A minibinder against a bacterial oxidoreductase

The binder covers a mostly helical surface of a bacterial oxidoreductase, where nonpolar side chains lie among arginines and aspartates and loops line the edges. The binder has 70 residues and faces this surface with an acidic N-terminal loop and its first two helices. All structures and binding effects described here are computed, and none has been measured.

Target sequence: MTALRELMAHDPVALPGSTTLRQAAQRMRDRDIGAVLVLDGDEVVGIATDRDIVVRGVADHDDVAAVRVDEVCTRLLITAGPDDDVDTAVTRMREAAVRRIAVLEDGRPVGVFSLGDAALEQDPGSALADISAAPADS

Starting binder sequence: GDDDDDEFTEEDAARFREQVRRVAERSREKGLPSEDSAEFFTFLAITIFRRRGEDDLLEKFLRLLREYFS

Backbone model:
């Protein structure tokens, strides 16, 4: 089957939890990405997205740009390895209700995998044409 | 269809506008400097909306920022 390393985004940006939201947003723009991994020491502990930054209500802070990324990140519930099977990872992601997952190798961040990445693998164009026309599988 | 996992919805935009409003009001109420917050929200709006091709929303949002922080 297909391994996550074949579909994942490589070279993830991983930032210390003490990184400010200003700095995190600058890295997102410079790398043209919408998500970063958050570190506590050498350990990946969360994911922070540009959408989550504005949705998570930084309004309760007096200096919004100086808020730390670990204050707004989503803590990891699950992670995956680069040799994990894509279909298995998608099932785990749906069960955990996450759309992105950190891909770690010996605790080190090696990628980020999203449900959008999985859709590219699963739909090389055949399922769209025949799903509604299937004779028995309504 | 819309299979966009990173979609920035109208509800997300409303939440972003509400966050801007609350930060601006809090700064005024407490007499705190707000220039860093205004710059940060400007940077975020550009980053978020340009990645998604939402130039009309960006223009409206930048006008909103001027109203709240000018």
């Amino acid at each position: 089957m297909t391994a996550l390393r074949e579909l994942m985004a490589h070279d993830p940006v991983a930032l210390p939890g003490s990184t400010t939201l200003r700095q995190a947003a600058q890295r997102m723009r410079d790398r043209d990405i919408g998500a970063v991994l958050v570190l506590d020491g050498d350990e990946v502990v969360g994911i922070a997205t540009d959408r989550d930054i504005v949705v998570r209500g930084v309004a309760d802070h007096d200096d919004v740009a100086a808020v730390r990324v670990d204050e707004v990140c989503t803590r990891l519930l699950i992670t995956a390895g680069p040799d994990d099977d894509v279909d298995t990872a998608v099932t785990r992601m749906r069960e955990a209700a996450v759309r992105r997952i950190a891909v770690l190798e010996d605790g080190r961040p090696v990628g980020v995998f999203s449900l959008g990445d999985a859709a590219l693998e699963q739909d090389p164009g055949s399922a769209l044409a025949d799903i509604s026309a299937a004779p028995a599988d309504s | 269809g819309d299979d966009d996992d990173d979609e920035f919805t109208e509800e997300d935009a409303a939440r972003f506008r509400e966050q801007v409003r609350r930060v601006a009001e809090r700064s005024r109420e407490k007499g705190l400097p707000s220039e860093d917050s205004a710059e940060f929200f400007t940077f975020l709006a550009i980053t978020i909306f340009r990645r998604r091709g939402e130039d009309d929303l960006l223009e409206k949002f930048l006008r909103l920022l001027r109203e709240y922080f000018s």

Step 1 puts asparagine in place of Ser37, a residue of the binder's second helix that only grazes target Val64. With this mutation, the complex is predicted to form more readily. Asn37 hydrogen-bonds to the backbone of target Val64 and Ala65, probably because its amide reaches farther than the serine hydroxyl. The mutation is carried forward.

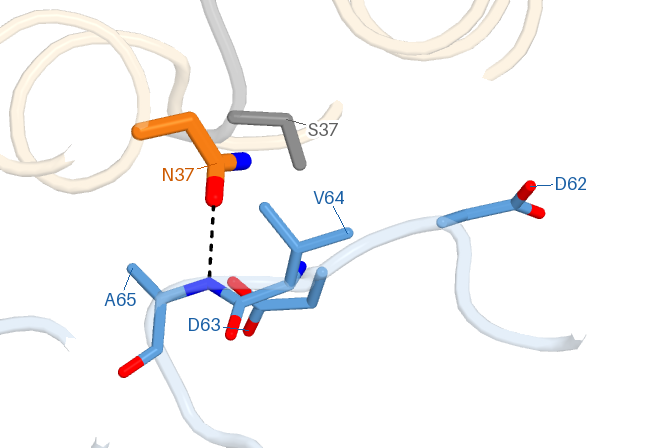
Asparagine in place of binder Ser37 near target Val64 and Ala65, with the old side chain gray, the new one orange and target residues blue. These views use one predicted model apiece and draw its polar contacts as dashes; only those that persist from model to model count as bonds in the text.

Step 2 puts alanine in place of both Ser27, which has no lasting target contact from the first helix, and Ile46, which rests against target Arg29 from the second. In the model, the pair leaves the binder far worse at binding than the best design so far. No reliable bound arrangement emerges. Lost packing against Arg29 is a plausible cause, but the two mutations cannot be separated, and both are dropped.

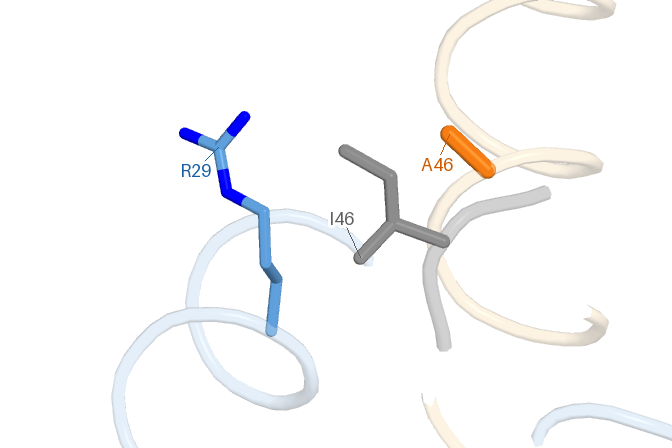
Alanine in place of binder Ile46, with target Arg29.

Step 3 puts isoleucine in place of Arg15, which lightly touches target Val54 and Val55 from the first helix. Binding is expected to be on par with the best design so far. Ile15 only brushes Val54, so the nonpolar side chain seems to find little extra surface to bury. Arg15 stays.

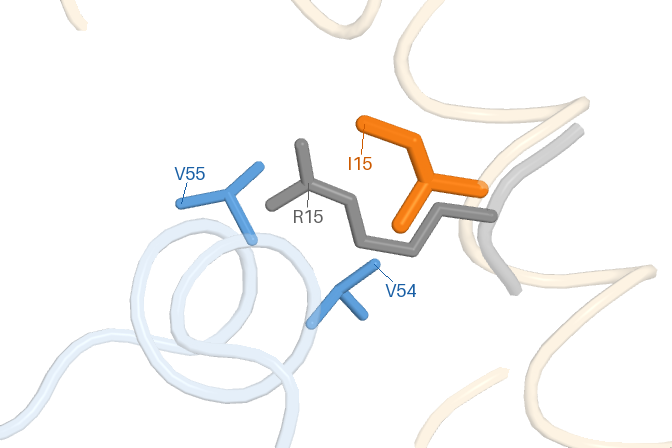
Isoleucine in place of binder Arg15, with target Val54 and Val55.

Step 4 puts tyrosine in place of Asp2 and Glu7 in the binder's N-terminal loop. Asp2 makes glancing contact with target Arg99 and Gly116, and Glu7 with target Arg51. The pair amounts to a large downgrade in predicted binding, and the binder cannot be placed with confidence. Such light contacts explain little, although the loop's negative charge may matter near these arginines. Neither mutation is kept.

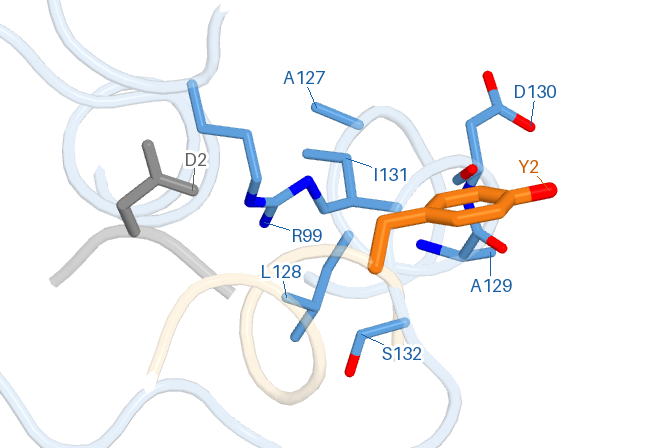
Tyrosine in place of binder Asp2, superimposed on the earlier complex, with target Arg99 and Ala127 to Ser132.

Step 5 puts proline in place of Val23, which sits against target Val64 from the first helix, and threonine in place of Ile46, the neighbor of target Arg29. Modelled binding gets much worse, with no dependable complex. Proline may disrupt the helix, and threonine offers Arg29 less nonpolar surface. Either could be responsible, and both are discarded.

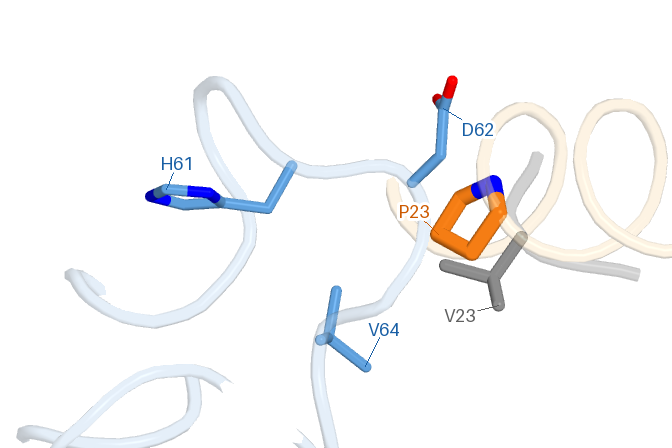
Proline in place of binder Val23, superimposed on the earlier complex, with target His61, Asp62 and Val64.

Step 6 puts threonine in place of Asn37, which hydrogen-bonds to the backbone of target Val64 and Ala65. The complex is predicted to form far less readily. Thr37 keeps no stable target contact, the binder shifts, and its Phe40 loses contact with target Ala25 and Ile53. Like serine, threonine seems too short to reach the backbone, and its branching may also suit the helix poorly. Asn37 is retained.

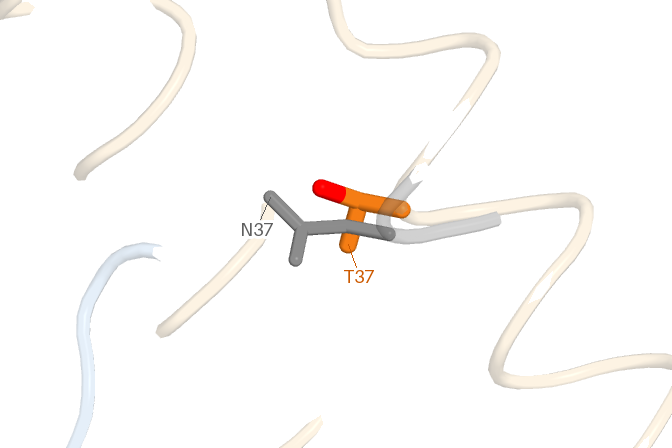
Threonine in place of binder Asn37, with the old binder superimposed on the new and no target residue near enough to draw.

Step 7 puts histidine in place of Arg52, which forms a salt bridge from the second helix to target Asp50. In the model, this leaves the binder worse at binding. His52 only skims target Asp50 and Arg51. Being shorter and mostly uncharged, histidine probably cannot replace the ion pair, and the arginine stays.

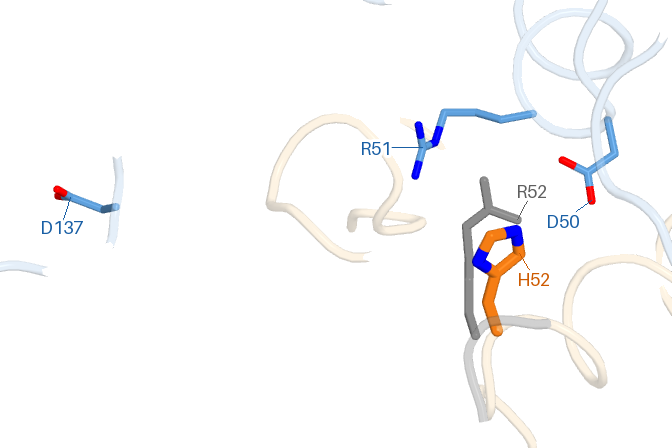
Histidine in place of binder Arg52, with target Asp50, Arg51 and Asp137.

Step 8 puts leucine in place of Gln19 in the first helix and serine in place of Glu39 in the second. Gln19 hydrogen-bonds to the backbone of target Val54 and lies against Val54 and Val58, while Glu39 forms a salt bridge with target Arg22. Expected binding roughly matches that of the best design so far. Leu19 contacts target Val54, Gly57 and Ala59, and Ser39 has no persistent partner. New nonpolar packing may offset the lost polar bonds, or those bonds may contribute little. The pair is not adopted.

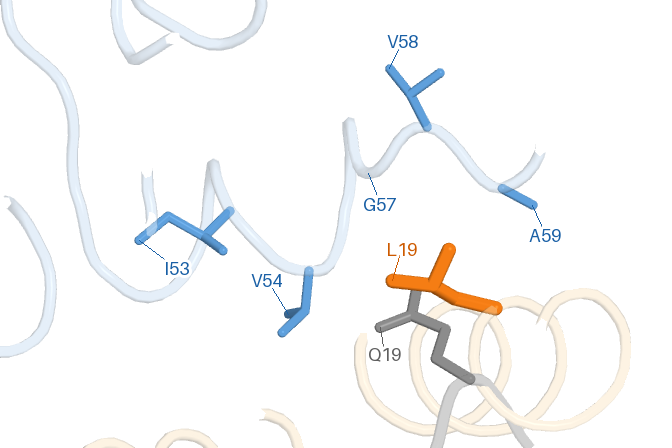
Leucine in place of binder Gln19, with target Ile53, Val54, Gly57, Val58 and Ala59.

Step 9 puts serine in place of Gly1, which has no regular target contact, and proline in place of Asp4, which grazes target Arg99. Together they are a downgrade in computed binding. Neither new residue engages the target. Elsewhere, binder Asp5 loses its salt bridge with target Arg100, and binder Asn37 its bond to target Ala65. Contacts at the mutated positions do not explain the result, and the pair is dropped.

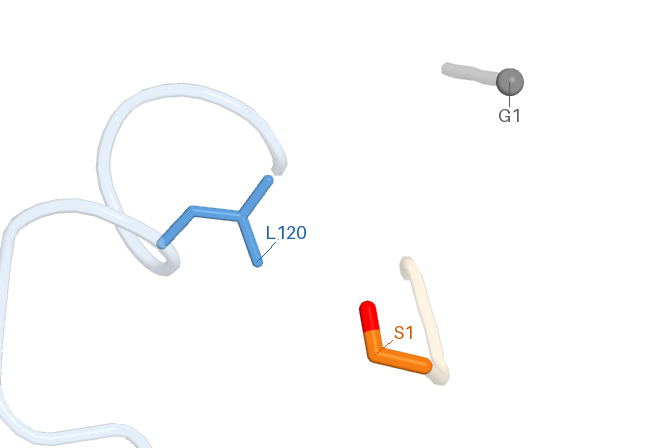
Serine in place of binder Gly1, with the old binder superimposed on the new and target Leu120 drawn.

Step 10 puts glycine in place of Ile46, which contacts target Arg29, and glutamate in place of binder Arg51. This second-helix arginine hydrogen-bonds to the backbone of target Asp32 and lies along Ile33 and Gly34. Predicted binding falls sharply, and no trustworthy placement is found. Glycine removes packing and may loosen the helix, while glutamate brings a negative charge toward target Asp32 and Asp50. Their shares in the loss are unknown, and neither is kept.

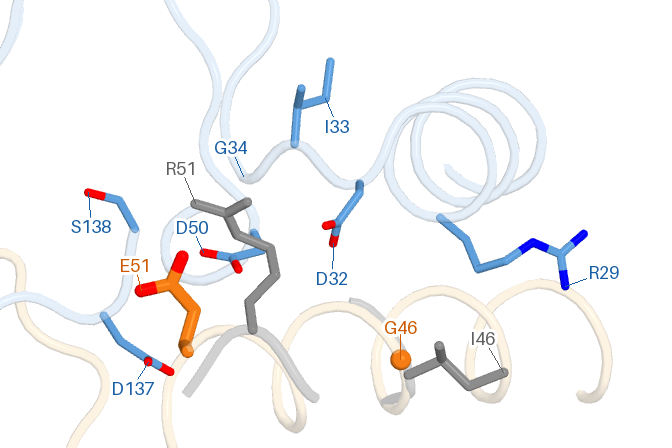
Glutamate in place of binder Arg51 and glycine in place of Ile46, superimposed on the earlier complex, with target Arg29, Asp32, Ile33, Gly34 and Asp50.

Step 11 puts serine in place of Asp3, which lightly touches target Arg99, and alanine in place of Arg52, the salt-bridge partner of target Asp50. The complex is predicted to form much less readily, and its arrangement is uncertain. Losing the Asp50 pairing would fit the histidine result in step 7, though the loop mutation may contribute. Both are set aside.

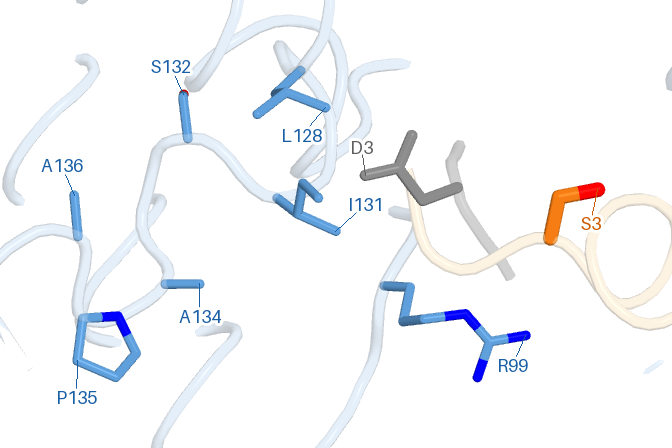
Serine in place of binder Asp3, with target Arg99, Leu128, Ile131 and Ser132 among the residues drawn.

Step 12 puts lysine in place of Arg15, which skims target Val54 and Val55. In the model, the binder appears worse at binding. Lys15 just brushes Val55, and the binder loses its Asp5 salt bridge to target Arg100 and its Asn37 bond to target Ala65. Lysine keeps the charge that isoleucine removed without penalty, so the local chemistry offers no clear explanation. Arg15 again stays.

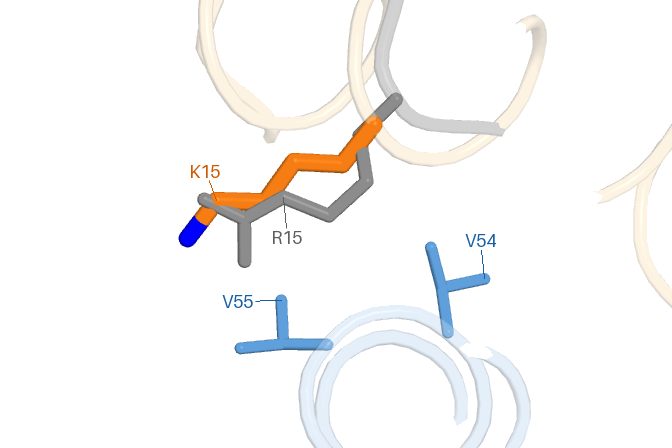
Lysine in place of binder Arg15, with target Val54 and Val55.

Step 13 puts glutamate in place of Asp6, which forms a salt bridge from the loop to target Arg100, and valine in place of Thr47. From the second helix, Thr47 contacts target Met28 and Asp50 and hydrogen-bonds to the backbone of Arg29. Binding is expected to be stronger than for the best design so far. Glu6 hydrogen-bonds to target Thr49 and rests on target Arg51, although it approaches the like charge of Asp52. Val47 fits against target Met28, Arg29 and Asp50, and binder Arg51 gains a salt bridge with target Asp32. Glutamate's reach and valine's nonpolar surface may each help, but neither is tested alone. Both are carried forward.

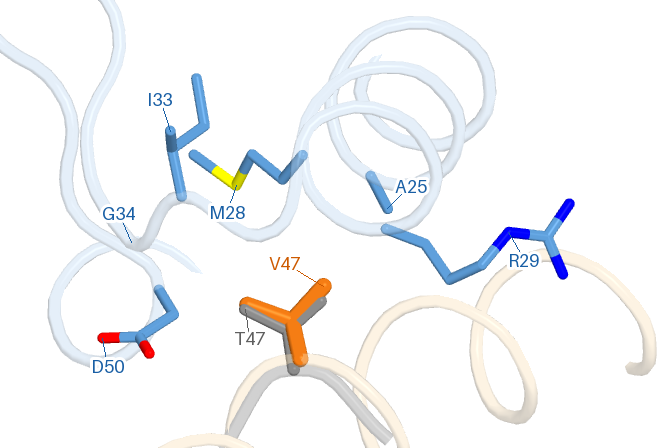
Valine in place of binder Thr47, with target Ala25, Met28, Arg29, Ile33, Gly34 and Asp50.

Step 14 puts aspartate in place of Glu6, which contacts target Thr49 and Arg51, and tyrosine in place of Phe41, which sits on target Val58 and Val64 from the second helix. This is a major downgrade in predicted binding. Asp6 forms a salt bridge with target Arg51, but Tyr41 only grazes target Asp63, Val64 and Ala65. The binder shifts and loses the hydrogen bonds from Asn37 to the target backbone. Since earlier designs accommodate Asp6, a hydroxyl among the valines is the likelier cause, though it is not isolated. The pair is discarded.

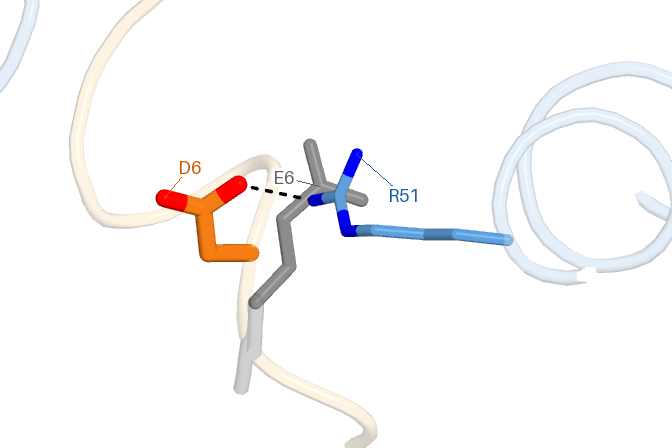
Aspartate in place of binder Glu6, with the old binder superimposed on the new and target Arg51 drawn.

Step 15 puts proline in place of Asp4, now in a salt bridge with target Arg99, and isoleucine in place of Arg15, still lightly touching target Val54 and Val55. Modelled binding stays about where it was. Pro4 has no lasting contact and Ile15 brushes Val54, while binder Asp3 gains a hydrogen bond to target Ser114. The loop may compensate by rearranging, which suggests that the Asp4 salt bridge is dispensable here. Neither mutation is adopted.

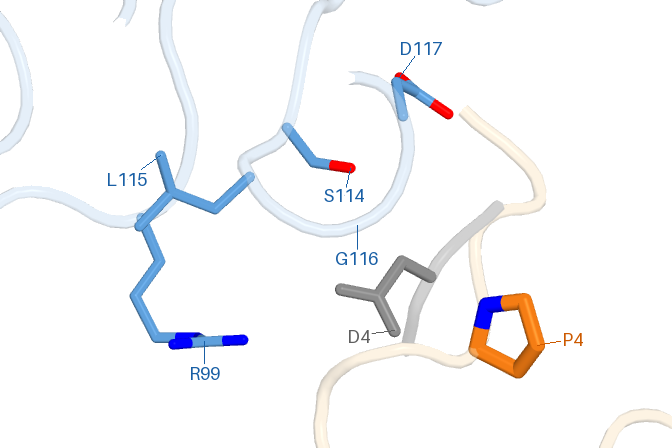
Proline in place of binder Asp4, with target Arg99 and Ser114 to Asp117.

Step 16 puts methionine in place of Phe8, a loop residue that lies against target Arg51 and Val54. The complex is predicted to form far less readily. Met8 makes only slight contact with target Arg51, and binder Arg51 loses its bonds to target Asp32. A flexible chain probably cannot cover this site as a flat, rigid ring does. Phe8 is retained.

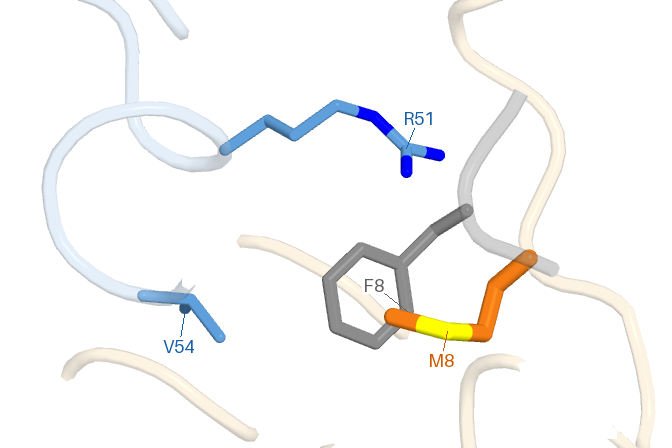
Methionine in place of binder Phe8, with target Arg51 and Val54.

The best design overall comes from step 13, with asparagine in place of Ser37, glutamate in place of Asp6 and valine in place of Thr47. Its predicted binding is far better than that of the starting design, and its interface is modelled with confidence.

Final binder sequence: GDDDDEEFTEEDAARFREQVRRVAERSREKGLPSEDNAEFFTFLAIVIFRRRGEDDLLEKFLRLLREYFS

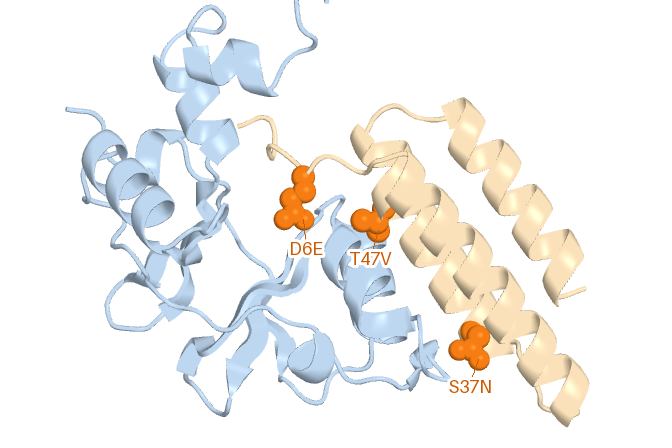
The whole final complex, with the target pale blue, the binder pale orange and the side chains that differ from the start as orange spheres.

The predictions favor a nonpolar helical face on this target. Binder Phe40, Phe41, Phe43 and Leu44 cover the patch around target Leu21, Ala25, Ile53, Val54, Val58 and Val64, although Phe40, Phe43 and Leu44 are never varied. Single mutations give the clearest support to an aromatic ring at binder position 8, against target Arg51 and Val54, an asparagine at 37, reaching the backbone of Val64 and Ala65, and an arginine at 52, opposite Asp50. Paired mutations give more tentative support to glutamate at 6 with valine at 47, a large nonpolar residue at 46 against target Arg29, and arginine at 51 beside target Asp32.

The predictions disfavor methionine at binder position 8, lysine at 15, short hydroxyl side chains at 37 and histidine at 52. With less certainty, they also argue against proline at 23, tyrosine at 41, a smaller residue at 46, a negative charge at 51 and tyrosines in place of the loop's acidic residues at 2 and 7.